Scientist: The target is a transcriptional repressor from a Candidatus Saccharibacteria bacterium.

Its sequence: MSAEHTHKFKKLLTSKGYRVTQARLETFKLLHKPEPQTIKSILEAAQGTVDKVSVYRNLDLFEKLGLIHRVQIGWKYKLELSDEFLDHHHHLSCLKCGRVIDIEDEKHIEHFIAEVSKHYGFVAKQHQFEVSGYCRECKYL

The starting minibinder: NDEDDPEAKGEEGRYASQRRFLYAPMADLRNAILRLLGETDDPRVKRLFAEYQAYAAEVDMGEINEMEDRLEKMEKLFERLLKEHIERKAQ

Predicted structure:
């Protein structure tokens, strides 16, 4: 987890009038995964560090502040950090097996979004880029 | 510390966030099961829906023990049944 992301998180919390508690910092650290996570996965990773009630309260707070959002992956949702805190936020998802594949060429996607936003005079605050289909193992059915 | 979080001070507030984060995946699972019920007569899918309905009633009554684990078990069973259904259609 990068020190830049941790610093940005702390500044966001304090700018909104919230304290940077250890429980909030630890919950933020748990969200740094390459793929969107289920709530169960987050709770399992939190064992011994942050109690379940605090995890839920922190996730609720983080969603209110725009730190996390819900991502529809196949038939269910998962949680991930907003784009400004992630290195990986563009995905291919398999409709059959649920595999999520991170798109490595993110700079072209970011550039395209920036250019479209500029062309229309739009201030982009958030985006998601999700392509649904069938992975290598599922495409021959 | 919870001093700046009003939900942390009330008993209802302690579980409100948990319920809010459970209702979305519950709705996703319900809708997914209902779609599969429209495509197959497999009695296992009917039994899964009955299990979901009992679970949802318990969550509405304030049951909080094992809610995440029970939901995950139903989700995994659904995924298995969906994969089997897709494979049967592809034959």
């Amino acid at each position: 987890m990068s020190a830049e992301h941790t610093h940005k998180f702390k500044k966001l919390l304090t700018s909104k009038g919230y304290r940077v508690t250890q429980a909030r910092l630890e919950t933020f650290k748990l969200l740094h995964k390459p793929e969107p996570q289920t709530i169960k996965s987050i709770l399992e990773a939190a064992q011994g560090t942050v109690d379940k009630v605090s995890v839920y309260r922190n996730l609720d707070l983080f969603e209110k502040l725009g730190l996390i959002h819900r991502v529809q992956i196949g038939w269910k949702y998962k949680l991930e950090l907003s784009d400004e805190f992630l290195d990986h936020h563009h995905h291919l998802s398999c409709l059959k097996c649920g595999r999520v594949i991170d798109i490595e060429d993110e700079k072209h996607i970011e550039h395209f979004i920036a250019e479209v936003s500029k062309h229309y005079g739009f201030v982009a605050k958030q985006h998601q880029f999700e392509v649904s289909g069938y992975c290598r193992e599922c495409k021959y059915l | 510390n919870d001093e700046d979080d009003p939900e942390a001070k009330g008993e209802e507030g302690r579980y409100a966030s948990q319920r809010r984060f459970l209702y979305a995946p519950m709705a996703d699972l319900r809708n997914a099961i209902l779609r599969l019920l429209g495509e197959t007569d497999d009695p296992r899918v009917k039994r899964l829906f009955a299990e979901y309905q009992a679970y949802a009633a318990e969550v509405d009554m304030g049951e909080i023990n094992e809610m995440e684990d029970r939901l995950e078990k139903m989700e995994k069973l659904f995924e298995r049944l969906l994969k089997e259904h897709i494979e049967r259609k592809a034959q």

Colleague: All structures and binding outcomes here are computed predictions, not measurements.

Scientist: After Arg20 to Lys and Leu77 to Glu, does the binder hold the target more or less avidly?

Colleague: More avidly, the predictions say, so this mutant becomes the template, the design that further mutations build on. Lys20 keeps arginine's salt bridge to the target's Asp60, and neither residue at binder position 77 makes steady contact. The contacts don't explain the gain.

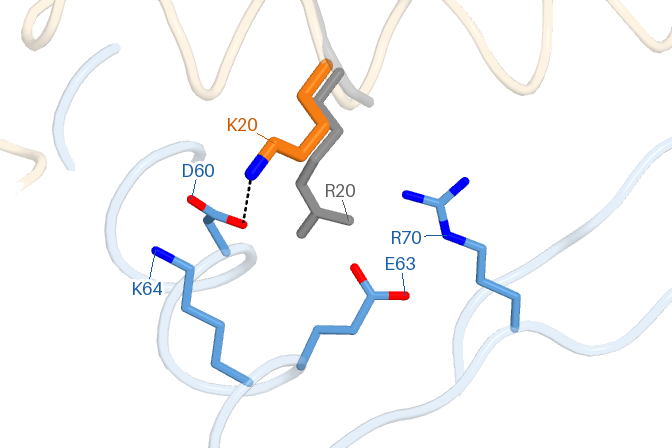
Arg20 to Lys near the target's Asp60, Glu63, Lys64 and Arg70, with the old side chain gray, the new one orange and target residues blue. Here and below, any dashes link polar atoms that lie close in one sampled model; some don't hold up in repeat predictions, and the text doesn't count them.

Scientist: Tell me whether a mutant with Leu29 to Trp, Ala32 to Phe and Glu75 to Trp gains or loses affinity.

Colleague: It loses a great deal of predicted affinity. All three original residues lie against the target's Trp75, and the mutant has no reliable placement. Larger rings probably overcrowd that spot.

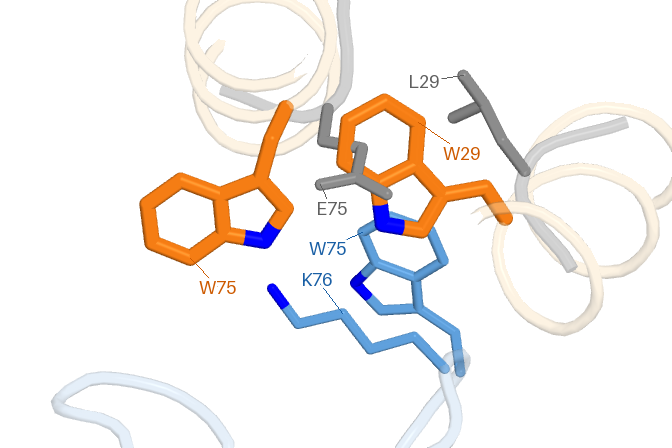
Glu75 to Trp and Leu29 to Trp, overlaid on the earlier pose, by the target's Trp75 and Lys76.

Scientist: Suppose I say Asn1 to Ser with Glu77 to Leu would impair recognition. True?

Colleague: True, in the prediction. Asn1 makes a backbone hydrogen bond with the target's Arg19, whereas serine only grazes that area. Leu77 again has no steady contact. Either the lost bond or the reversal at 77 could be responsible.

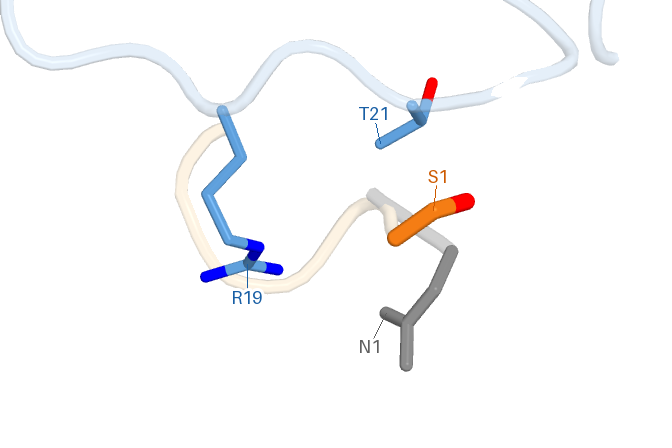
Asn1 to Ser beside the target's Arg19 and Thr21.

Scientist: What happens when the binder carries Phe21 to Ile, Ala32 to Arg and Lys83 to Gln?

Colleague: Predicted binding deteriorates sharply. Phe21, in the first helix, nestles among the target's Ile39, Tyr56, Leu59, Asp60 and Leu79, and its backbone hydrogen-bonds to the target's Tyr77. Lys83 has no steady partner. The mutant's pose is uncertain, but isoleucine may fill that largely hydrophobic site poorly, and arginine may crowd the target's Trp75.

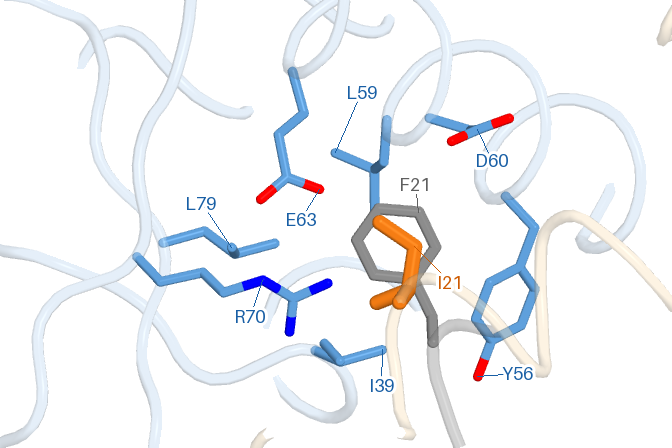
Phe21 to Ile among the target's Ile39, Tyr56, Leu59, Asp60 and Leu79.

Scientist: Are Asp2 to Gln and Ala8 to Glu likely to be harmful?

Colleague: No, likely neutral, and the template stays. Asp2's salt bridges to the target's Arg24 and Arg57 disappear, as do Ala8's contact with Arg57 and binder Asp4's hydrogen bond to the target's Arg19 backbone. These loop contacts appear dispensable.

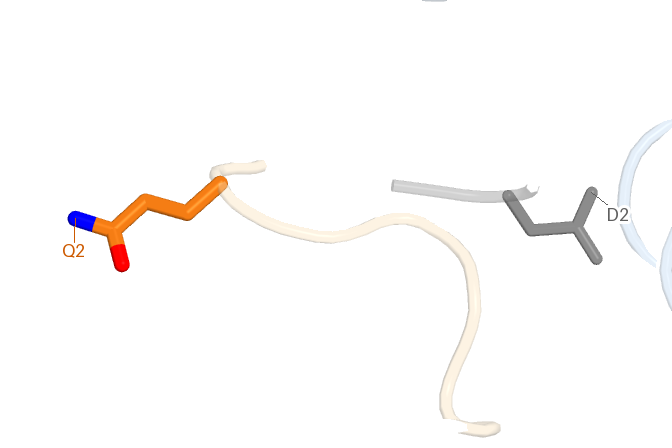
Asp2 to Gln, with the old binder overlaid on the new pose and no target residue near enough to draw.

Scientist: With Asp4 to Thr and Phe21 to Asn, is binding more or less avid?

Colleague: Less avid, by prediction. Asp4 rests against the target's Tyr18 and pairs with its Arg24. No dependable pose emerges, but threonine cannot form that salt bridge, and small, polar asparagine seems ill suited to Phe21's greasy site.

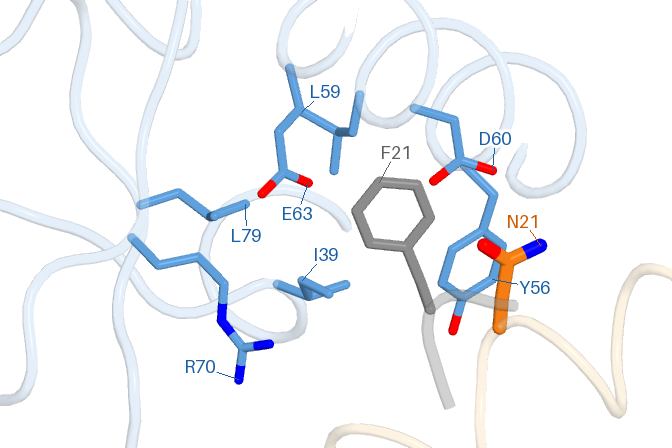
Phe21 to Asn among the target's Ile39, Tyr56, Leu59 and Asp60.

Scientist: Does Gln18 to Tyr with Lys20 to Glu gain or lose affinity?

Colleague: It loses predicted affinity. In the template, Gln18 leans on the target's Tyr56 and Lys20 pairs with its Asp60. The new arrangement is unresolved, though glutamate would plausibly be repelled by Asp60, and tyrosine's bulk may contribute.

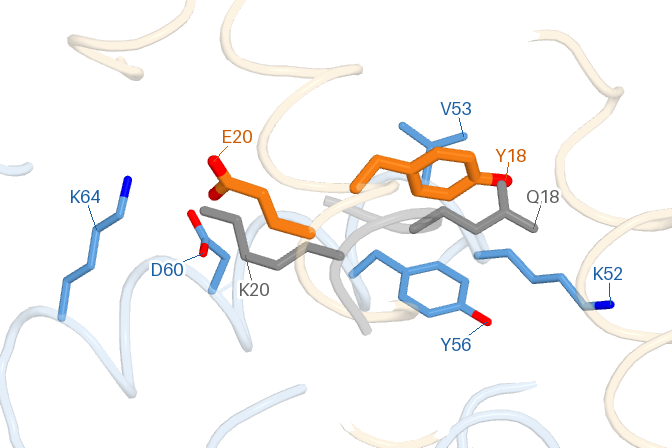
Gln18 to Tyr and Lys20 to Glu near the target's Tyr56, Asp60 and Lys64.

Scientist: Tyr15 to Ile with Phe21 to Leu would impair recognition. Is that true?

Colleague: True, recognition is expected to suffer. Tyr15 only brushes the target's Val53, while Phe21 is well surrounded. Leucine may lack the reach to replace the ring, but the mutant cannot be placed with confidence, and Tyr15 could matter too.

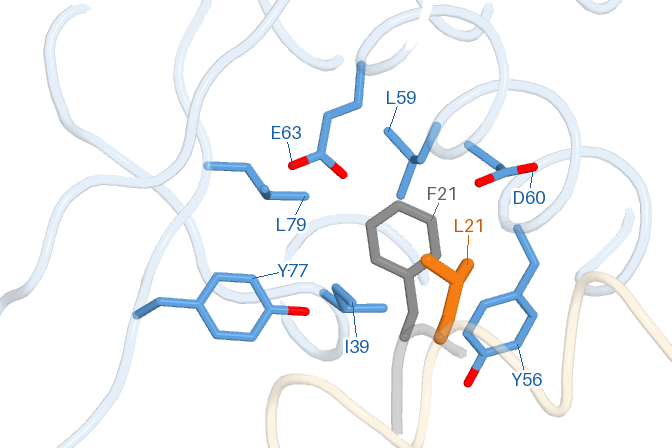
Phe21 to Leu among the target's Ile39, Tyr56, Leu59 and Tyr77.

Scientist: What becomes of binding with Ala8 to Ser, Phe21 to Ile and Glu79 to Arg?

Colleague: It probably deteriorates, and the modelled pose is unreliable. Ala8 touches the target's Arg57, and Glu79 lies against its Trp75 while pairing with its Lys76. Arginine could repel that lysine, and isoleucine at 21 is again a suspect.

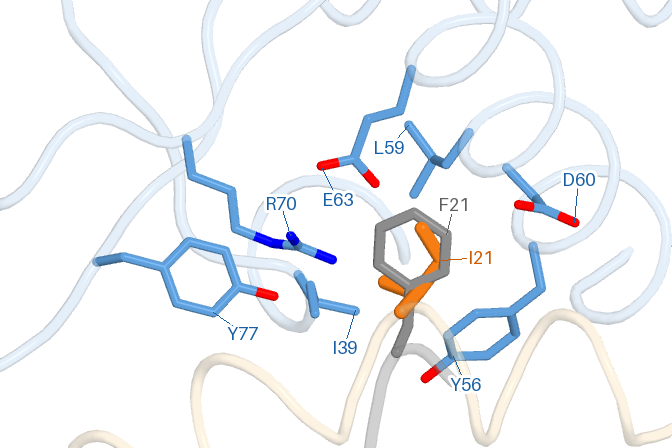
Phe21 to Ile near the target's Ile39, Tyr56, Leu59 and Asp60.

Scientist: Are Glu7 to Lys, Ala24 to Val and Glu68 to Trp likely to do harm?

Colleague: Yes, likely harmful. Position 7 loses its salt bridge to the target's Lys64, though it also escapes a like charge at Asp60. Val24 keeps touching the target's Tyr77 and reaches Arg70. Trp68 retains the hydrogen bond to the target's Tyr56 and trades Leu43 for Ile39, but gives up the salt bridge to Lys52. Binder Ser17 and Phe21 also lose some packing. The added bulk apparently doesn't repay these losses.

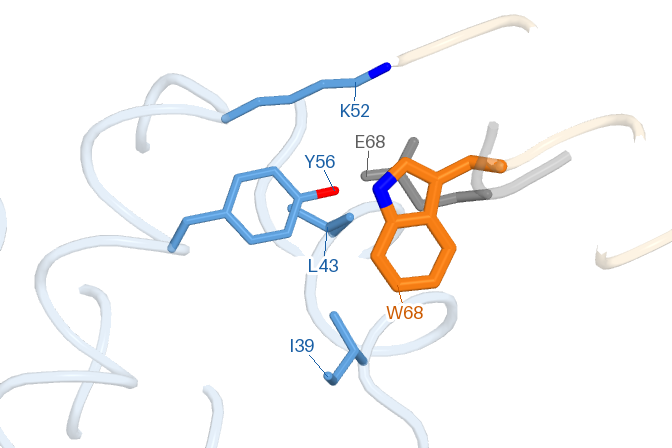
Glu68 to Trp among the target's Ile39, Leu43, Lys52 and Tyr56.

Scientist: After Glu3 to Arg, Gln18 to Thr and Phe21 to Met, is the binder more or less avid?

Colleague: Less avid, the modelling suggests. Position 3 loses its faint contact with the target's Arg19, while Thr18 still meets its Tyr56. Met21 occupies most of the phenylalanine's site but loses the target's Leu79 and the backbone bond to Tyr77. Binder Ser17 also slips off Tyr56. No single cause stands out.

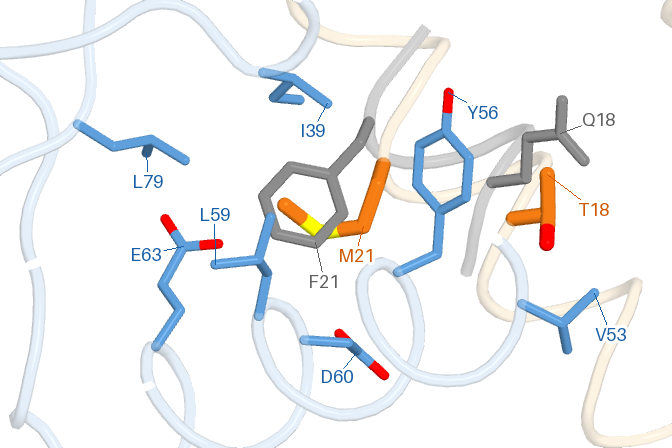
Phe21 to Met and Gln18 to Thr near the target's Ile39, Val53, Tyr56 and Leu59.

Scientist: Tell me how affinity changes with Arg14 to Tyr, Leu29 to Tyr and Phe78 to Ile.

Colleague: Predicted affinity falls. Arg14 lies against the target's Val53, and Leu29 and Phe78 both meet its Trp75. Reshaping the residues around that tryptophan may spoil the fit, although the mutant's position is too uncertain to tell.

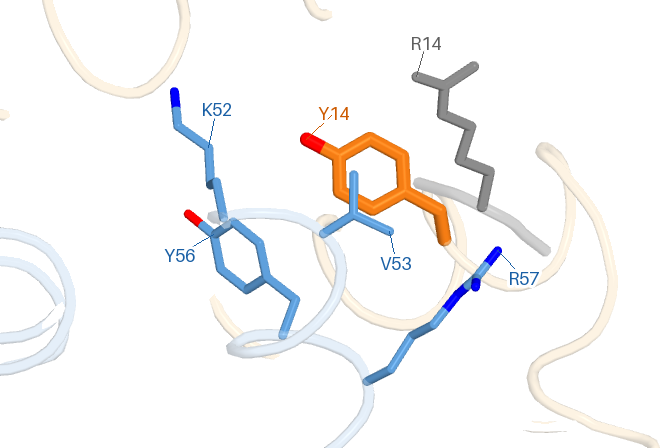
Arg14 to Tyr near the target's Lys52, Val53, Tyr56 and Arg57.

Scientist: Glu7 to Asp with Phe21 to Met would impair recognition. True?

Colleague: Not true; predicted recognition stays steady, and the template is kept. Asp7 preserves the salt bridge to the target's Lys64. Met21 again misses the target's Leu79 but now keeps the backbone bond to Tyr77, and binder Asp2 gains packing against the target's Arg24. Long, flexible methionine seems an adequate substitute, so the earlier methionine mutant may have suffered from its other mutations.

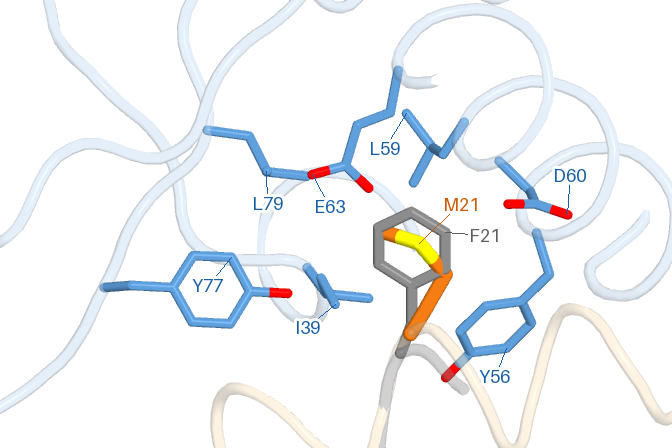
Phe21 to Met among the target's Ile39, Tyr56, Leu59, Tyr77 and Leu79.

Scientist: What happens with Arg14 to Asp and Glu79 to Arg?

Colleague: Binding probably deteriorates, and no trustworthy pose is found. Short aspartate may not reach the target's Val53 as Arg14 does, and Arg79 would bring positive charge where glutamate pairs with the target's Lys76. Both positions have changed in other weaker-scoring mutants, but never alone.

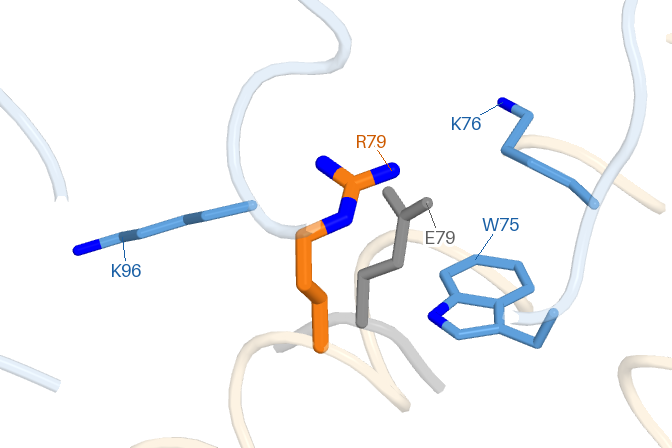
Glu79 to Arg near the target's Trp75, Lys76 and Lys96.

Scientist: Are Ser17 to Pro, Pro25 to Asp and Asp28 to Ser likely to be harmful?

Colleague: No, they are predicted to be strongly beneficial, and this mutant becomes the template. Pro17 gives up serine's hydrogen bond to the target's Asp60 but sits against Tyr56, Arg57 and Asp60. Asp25 hydrogen-bonds to the target's Tyr77, which proline merely touched. Ser28 keeps contact with the target's Lys76 but loses Trp75 and the bond to Tyr77's backbone.

Elsewhere, binder Asn65 gains a hydrogen bond to the target's Lys52, while Phe21 and Glu68 shed some contacts and some like charges draw closer. Moving proline from mid-helix toward the helix's start may favor a better shape, but the mutations share the credit.

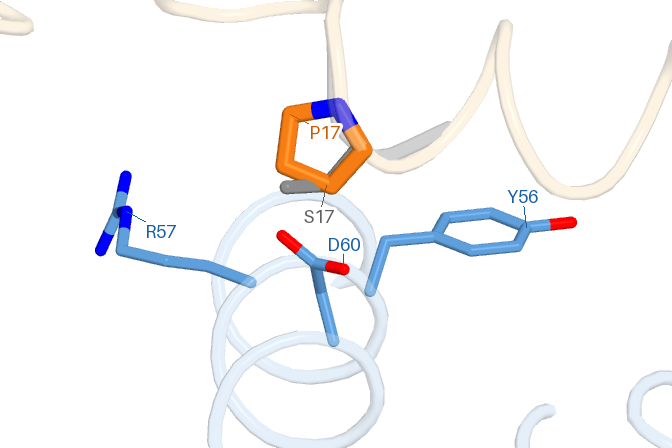
Ser17 to Pro beside the target's Tyr56, Arg57 and Asp60.

Scientist: After Asp4 to Val and Asp5 to Glu, is binding more or less avid?

Colleague: Apparently neither; predicted binding is unchanged, so the template stays. Val4 just skims the target's Gly17, but Glu5 takes over Asp4's contact with the target's Tyr18 and salt bridge to Arg24. An acid at either position seems to serve.

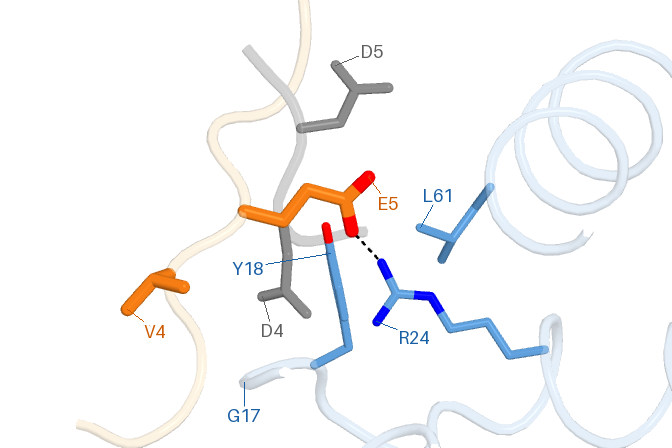
Asp4 to Val and Asp5 to Glu, with the old binder overlaid on the new pose, near the target's Gly17, Tyr18 and Arg24.

Scientist: Which design is best overall?

Colleague: The one carrying Arg20 to Lys, Leu77 to Glu, Ser17 to Pro, Pro25 to Asp and Asp28 to Ser. It is predicted to bind far better than the start, with a confidently modelled interface.

Its sequence: NDEDDPEAKGEEGRYAPQRKFLYADMASLRNAILRLLGETDDPRVKRLFAEYQAYAAEVDMGEINEMEDRLEKMEKEFERLLKEHIERKAQ

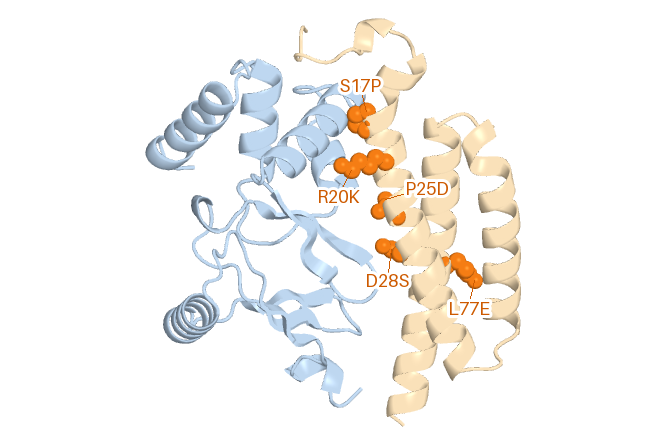
The final complex, with the target pale blue, the binder pale orange and side chains that differ from the start as orange spheres.

Scientist: What does this target want from a binder?

Colleague: The predictions favor a long hydrophobic side chain at binder position 21, phenylalanine or methionine, against the target's Ile39, Tyr56 and Leu59. Nearby, they favor Pro17, Asp25 and Ser28 as a set, with proline on the target's Tyr56 and aspartate bonding to its Tyr77. Binder Leu29, Ala32, Glu75, Phe78 and Glu79 surround the target's Trp75 and seem best left at their present sizes.

They also favor complementary charges: binder Lys20 facing the target's Asp60 and Glu63, and binder acids at 68, 72 and either 4 or 5 facing its Lys52, Lys40 and Arg24, respectively.

What to avoid is less certain, because the mutations come in groups. The predictions point away from isoleucine, leucine or asparagine at binder position 21, extra bulk around the target's Trp75, and charge reversals at binder positions 20 and 79.